A nanobody against a Eubacteriales sporulation protein

Our target is a sporulation protein from Eubacteriales, or possibly one domain of it: MQLPFNHNSLYDVPDVTPDIKKSSSKITIHDNHIIYIENYKCIISCSDTRILVKTKKNTISINGICLKIEYYCPEELKISGNILYINYE

Our binder starts as this nanobody: EVQLLESGGGEVQPGGSLRLSCAASGFTFSLRDMSWYRQAPGKQREWVSTINSKGLPIYAESVKGRFTISRDNAKNTLYLQMSSLRAEDTAVYYCATSDRRRGAINIPDSYDYWGQGTLVTVKP

Backbone model:
Amino acid sequence: MQLPFNHNSLYDVPDVTPDIKKSSSKITIHDNHIIYIENYKCIISCSDTRILVKTKKNTISINGICLKIEYYCPEELKISGNILYINYE
Amino acid sequence: EVQLLESGGGEVQPGGSLRLSCAASGFTFSLRDMSWYRQAPGKQREWVSTINSKGLPIYAESVKGRFTISRDNAKNTLYLQMSSLRAEDTAVYYCATSDRRRGAINIPDSYDYWGQGTLVTVKP
């Protein structure tokens, strides 16, 4: 008949955030030298100063010096170099 | 032994198109990342594009939107469809691969095997 807050109404509310986490991209940055991007759609273009990455919601511009793509696969991409700034477009 | 043989180069007018091929043998083509590089006279080899074993392409900023990399694993052949060609695209084009990825995809020292190249000339 009813949901699982029989004893506690407010504290038993189900957590609905998991669907948002599955659709979002995650960026992990180590100092200013390494970026991991998870759950991206594609890499639009690459140069040694600028890498453009498309995600579901945004285009991410990684800007820097001596940028390199260390590896990429359907779920994850690793960028190294000297990262100066990151824009969301 | 690993062999890579490029073909399809030639002379073309600005704005024209060419399709390059790279015939590969001596390894399991479908499991390797494949790259195109180019070298203009007096310049260092420049990364153009990579397609990994999963078929995912990446392009240099200078060629994005004009070039399309593709692979045919049944024919062990790598392709580069070039369109909207410009004078600065004039170069010898090379395909490349490695036994094992050990460095960044856009760095030539990461590649163990190179073809002999095919010349593309875009007239002034």

Every structure here is computed, and every statement about binding comes from a prediction rather than a measurement. Residues are numbered sequentially along each chain, not by an antibody scheme.

The site covers two stretches of the target, both largely strand: I43 to S47, with R50 nearby, and L67 to P74. The nanobody's CDR2 loop gathers around target Y72, its CDR3 loop follows target L67 to E70, and its framework meets the region around target C46. We compare each design with the parent sequence, meaning the best so far.

We begin with N to L at position 52 and A to Y at position 104. The pair ranks far worse. In the parent, N52 of CDR2 hydrogen-bonds to target Y72, while A104 of CDR3 rests against target K68 and E70. The variant cannot be placed reliably, and this design alone cannot apportion the blame.

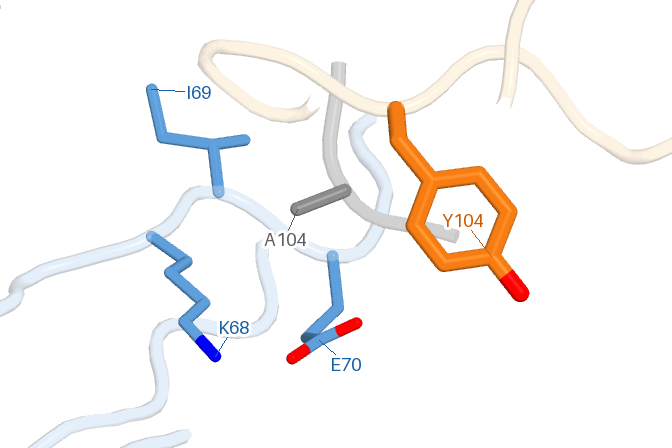
A to Y at position 104, overlaid on the parent's pose near target K68, I69 and E70, with the old side chain gray, the new one orange and the target blue. Only one of the repeated predictions is pictured each time, with dashes for its possible hydrogen bonds; only those that persist from model to model count as bonds in the text.

Next come I to L at position 58 and I to Y at position 105. Predicted affinity is much lower. Both isoleucines, one from each loop, lie against target I69 and Y72, and I58 also reaches target I43. Reshaping this hydrophobic cluster may spoil its fit, though no dependable model shows how.

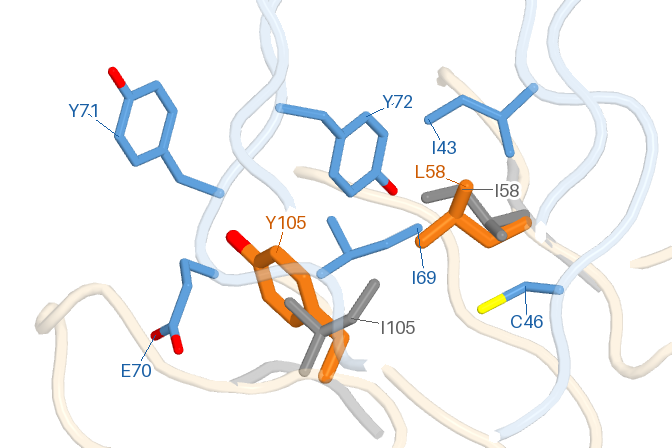
I to L at position 58 and I to Y at position 105, near target I43, I69 and Y72.

Now take I to L at position 58 alone. It is predicted to bind more weakly, and its placement is uncertain. Leucine is the same size as isoleucine but branches farther from the backbone, so shape seems to matter against target I43, I69 and Y72.

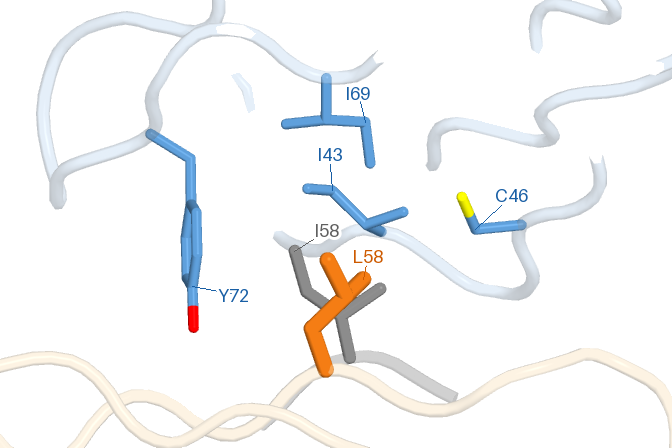
I to L at position 58, among target I43, C46, I69 and Y72.

What about N to L at position 52 by itself? The calculation strongly disfavors it. Asparagine's side chain hydrogen-bonds to the backbone of target Y72, which leucine's cannot do. We have no trustworthy complex, but a backbone group left without a partner is a plausible cost. This substitution could suffice to explain the first design's result.

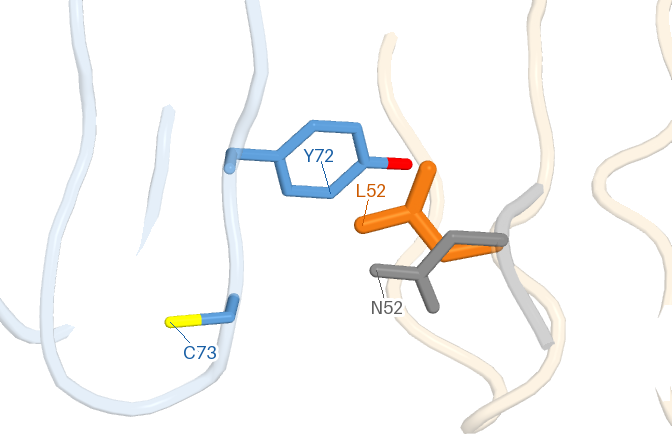
N to L at position 52, overlaid on the parent's pose beside target Y72 and C73.

With I to F at position 105, the design ranks far worse. The parent's I105 pairs backbone to backbone with target I69 and nestles against that residue and target Y72. Phenylalanine is also hydrophobic, so its broad, rigid ring is the likelier problem, although the variant's position is unresolved.

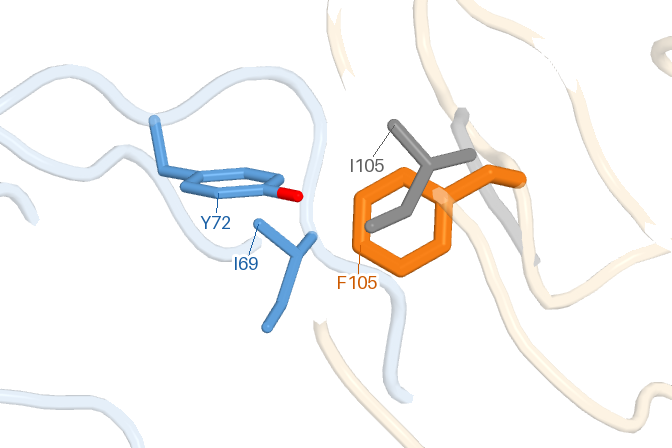
I to F at position 105, beside target I69 and Y72.

We turn to I to V at position 58. This design is predicted to bind much more tightly and becomes the parent sequence. Valine keeps the contacts with target I43 and Y72 and gives up the one with I69. Unlike leucine, it preserves the branch next to the backbone, and being a carbon smaller may let its neighbors settle more comfortably.

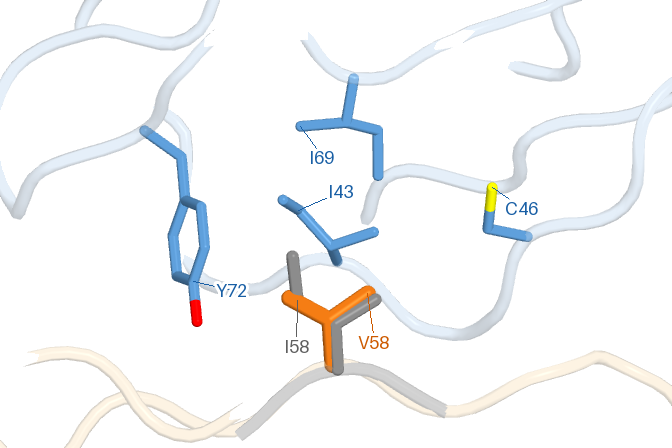
I to V at position 58, among target I43, C46, I69 and Y72.

The next substitution, T to W at position 50 in CDR2, is predicted to be very damaging. Threonine only grazes target Y72, but a light contact need not mean spare room. Tryptophan probably crowds the area, though there is no reliable structure to confirm it.

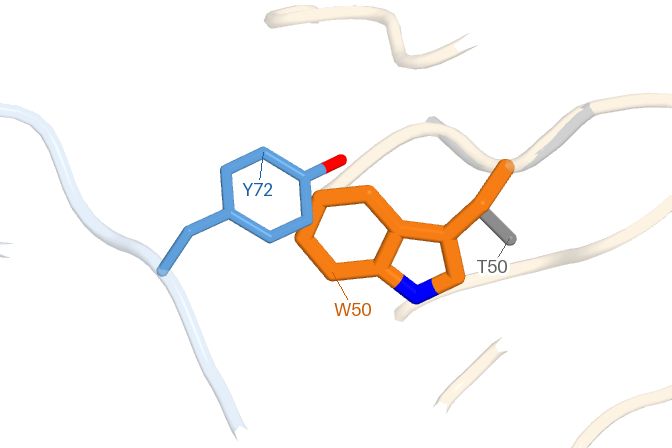
T to W at position 50, overlaid on the parent's pose beside target Y72.

In CDR3, R to L at position 101 is predicted to be tolerated, ranking about level, so the parent stays. Arginine hydrogen-bonds to the backbone of target E70 and leans on target Y71, whereas leucine makes no lasting contact. Those interactions apparently add little on balance.

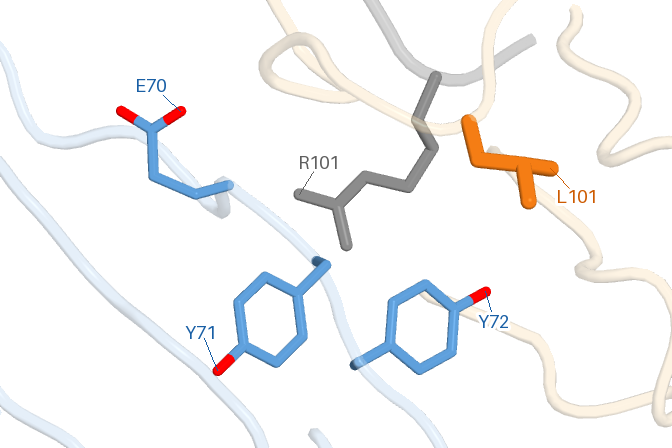
R to L at position 101, near target E70, Y71 and Y72.

Back in CDR2, K to D at position 54 ranks better, and we carry it forward. Both side chains touch target P74, so the contacts do not explain the gain. Reversing the charge might suit the loop itself.

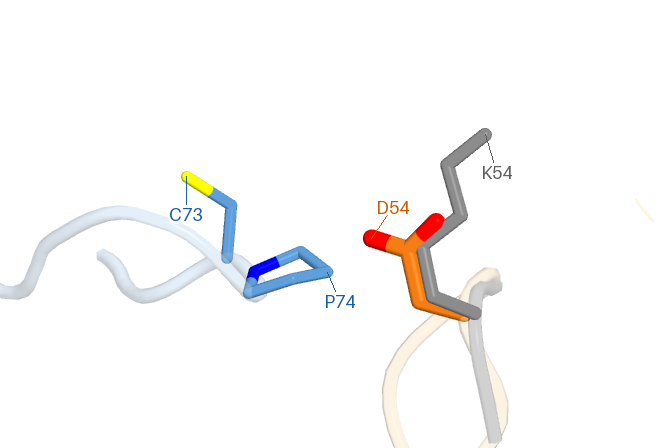
K to D at position 54, beside target C73 and P74.

Now we combine V to A at position 58 with Y to N at position 59. Predicted affinity is far lower. A58 still touches target I43 and Y72, and N59 keeps the backbone hydrogen bond with target C46, but binder K64 loses its bond to the backbone of target I44. Alanine may fill the hydrophobic patch too poorly, although we cannot separate the two effects.

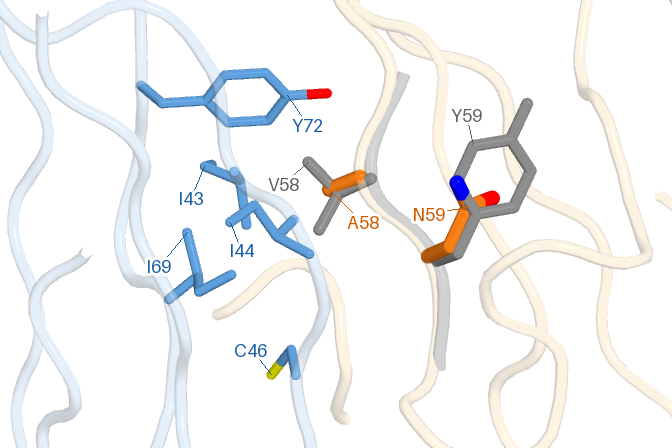
V to A at position 58 and Y to N at position 59, near target I43, I44, C46 and Y72.

Consider N to Y at position 106 in CDR3. It is strongly disfavored by the calculation. Asparagine hydrogen-bonds to the target backbone at L67 and I69. Tyrosine bonds at L67 and K68 instead and spreads across target C46, S47, L67 and K68. Elsewhere, binder R102 gains contact with target Y71, but binder E61 loses its bond to target S47, and binder A104 parts from target E70. The larger side chain seems to win its contacts by unsettling others.

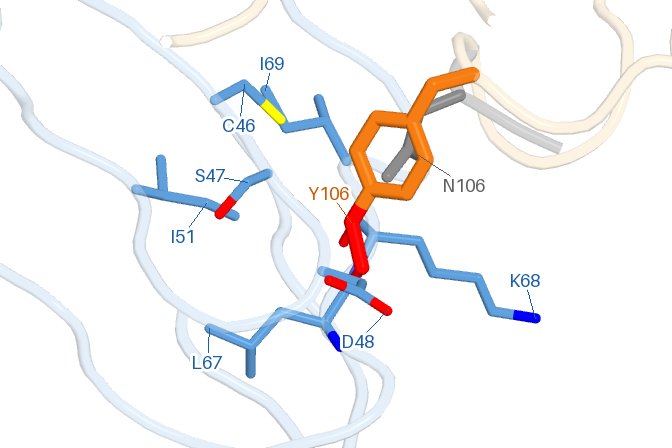
N to Y at position 106, among target C46, S47, L67, K68 and I69.

N to D at position 106 is predicted to bind far more weakly, with no convincing placement. Aspartate has nearly asparagine's shape, but it is negative and cannot donate hydrogen bonds to backbone carbonyls. Together with tyrosine, it suggests that target L67 and I69 call for a compact donor.

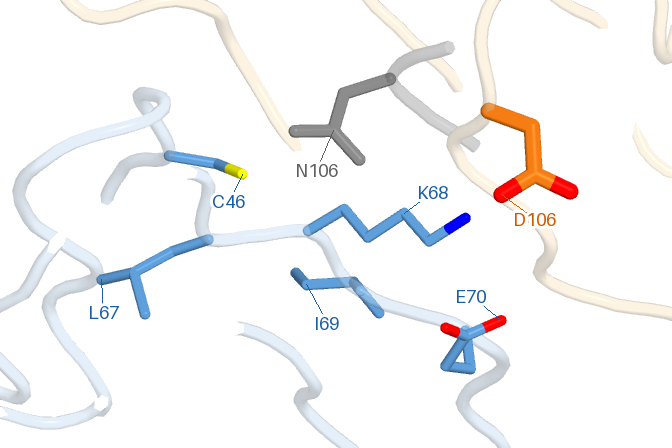
N to D at position 106, near target L67, K68 and I69.

A to I at position 104 ranks far worse. Alanine touches target K68 and E70, while isoleucine keeps only K68. Binder R102 picks up target Y71, but hydrogen bonds disappear between binder N106 and target I69, and between binder E61 and target S47. The branched side chain may push CDR3 out of alignment with the strand.

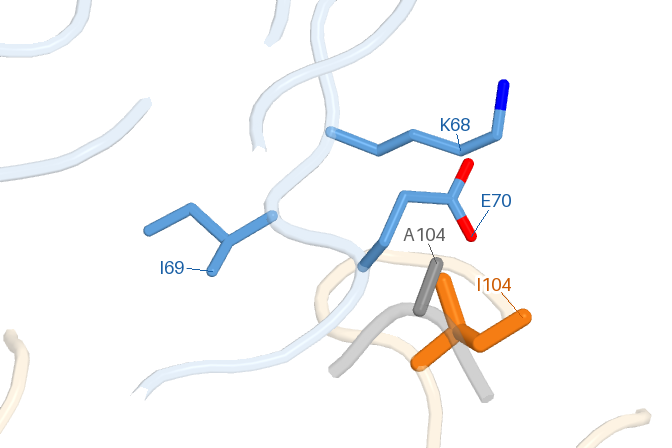
A to I at position 104, beside target K68, I69 and E70.

For N to K at position 52, predicted affinity drops sharply, and the complex is uncertain. Lysine can donate hydrogen bonds, but it is long and charged. With leucine also disfavored, the backbone of target Y72 appears to prefer a short, neutral, polar partner.

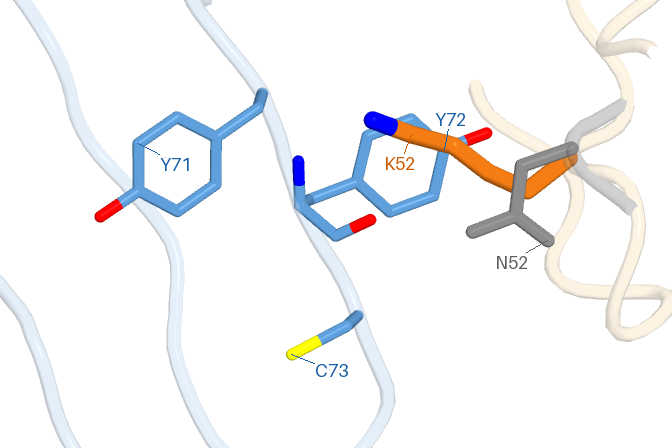
N to K at position 52, overlaid on the parent's pose near target Y71, Y72 and C73.

Another design pairs Y to V at position 59 with S to K at position 98 in CDR3. It is predicted to be advantageous, and both substitutions join the parent sequence. V59 retains the backbone bond with target C46, and neither serine nor lysine at 98 holds a target contact. Binder R100 gains a hydrogen bond to the backbone of target Y72, while binder K64 loses its bond to target I44. The benefit may be indirect, and neither substitution can claim it alone.

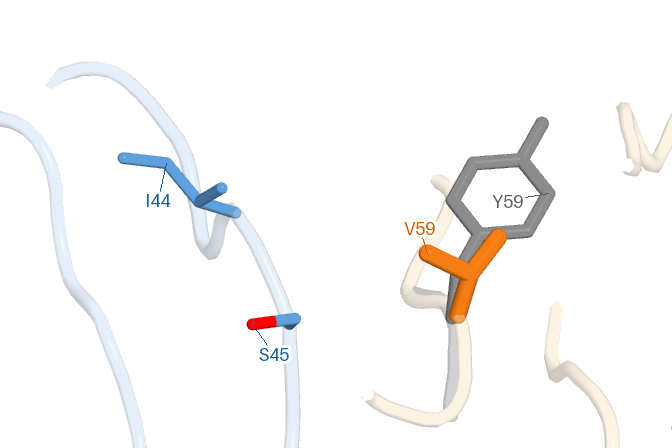
Y to V at position 59, beside target I44 and S45.

Then we have L to F at position 56 in CDR2 with A to P at position 104. Predicted affinity is about unchanged, and we keep the parent. F56 preserves the backbone bond to target Y72 and the contacts with Y72 and P74, but loses C73. Proline, like alanine, sits against target K68 and E70, perhaps because it too is compact. Binder R100 trades its bond to target Y72 for contact with C73, and binder E61 settles against target S47.

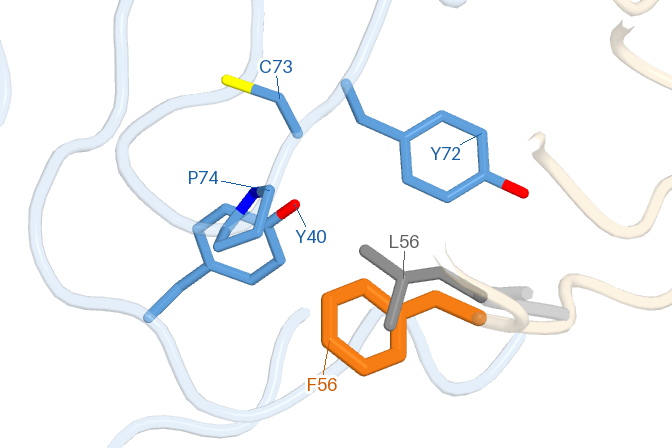
L to F at position 56, near target Y40, Y72, C73 and P74.

The best design overall carries D54, V58, V59 and K98, and is predicted to bind much more tightly than the start, with a confidently modelled interface: EVQLLESGGGEVQPGGSLRLSCAASGFTFSLRDMSWYRQAPGKQREWVSTINSDGLPVVAESVKGRFTISRDNAKNTLYLQMSSLRAEDTAVYYCATKDRRRGAINIPDSYDYWGQGTLVTVKP

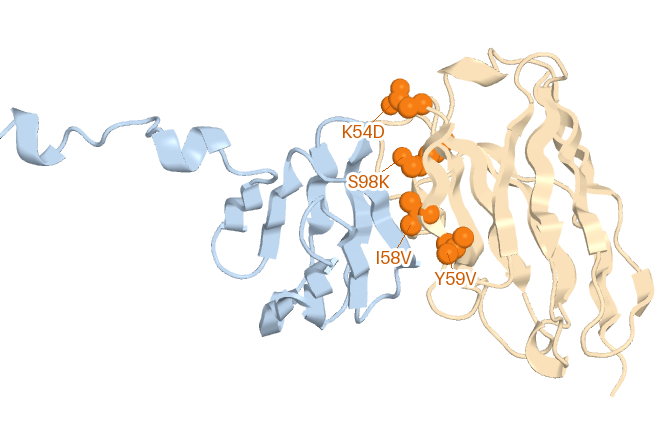
The whole final complex, with the target pale blue, the binder pale orange and the side chains that differ from the start as orange spheres.

So what does this target want? The predictions favor a binder that satisfies its exposed backbone: asparagine at 52 for target Y72, asparagine at 106 for target L67 and I69, and backbone pairing from 59 and 61 to target C46 and from 105 to target I69. Binder E61 adds a salt bridge to target R50, though no design tests it.

Over target I43, I69 and Y72, they favor modest hydrophobic side chains branched near the backbone, with valine at 58 and isoleucine at 105. They also prefer a compact residue at 104, aspartate over lysine at 54, and V59 with K98 as a pair, while 56 and 101 appear more forgiving. What they warn against is replacing either asparagine, putting leucine at 58, or adding a bulky side chain at 50, 104 or 105.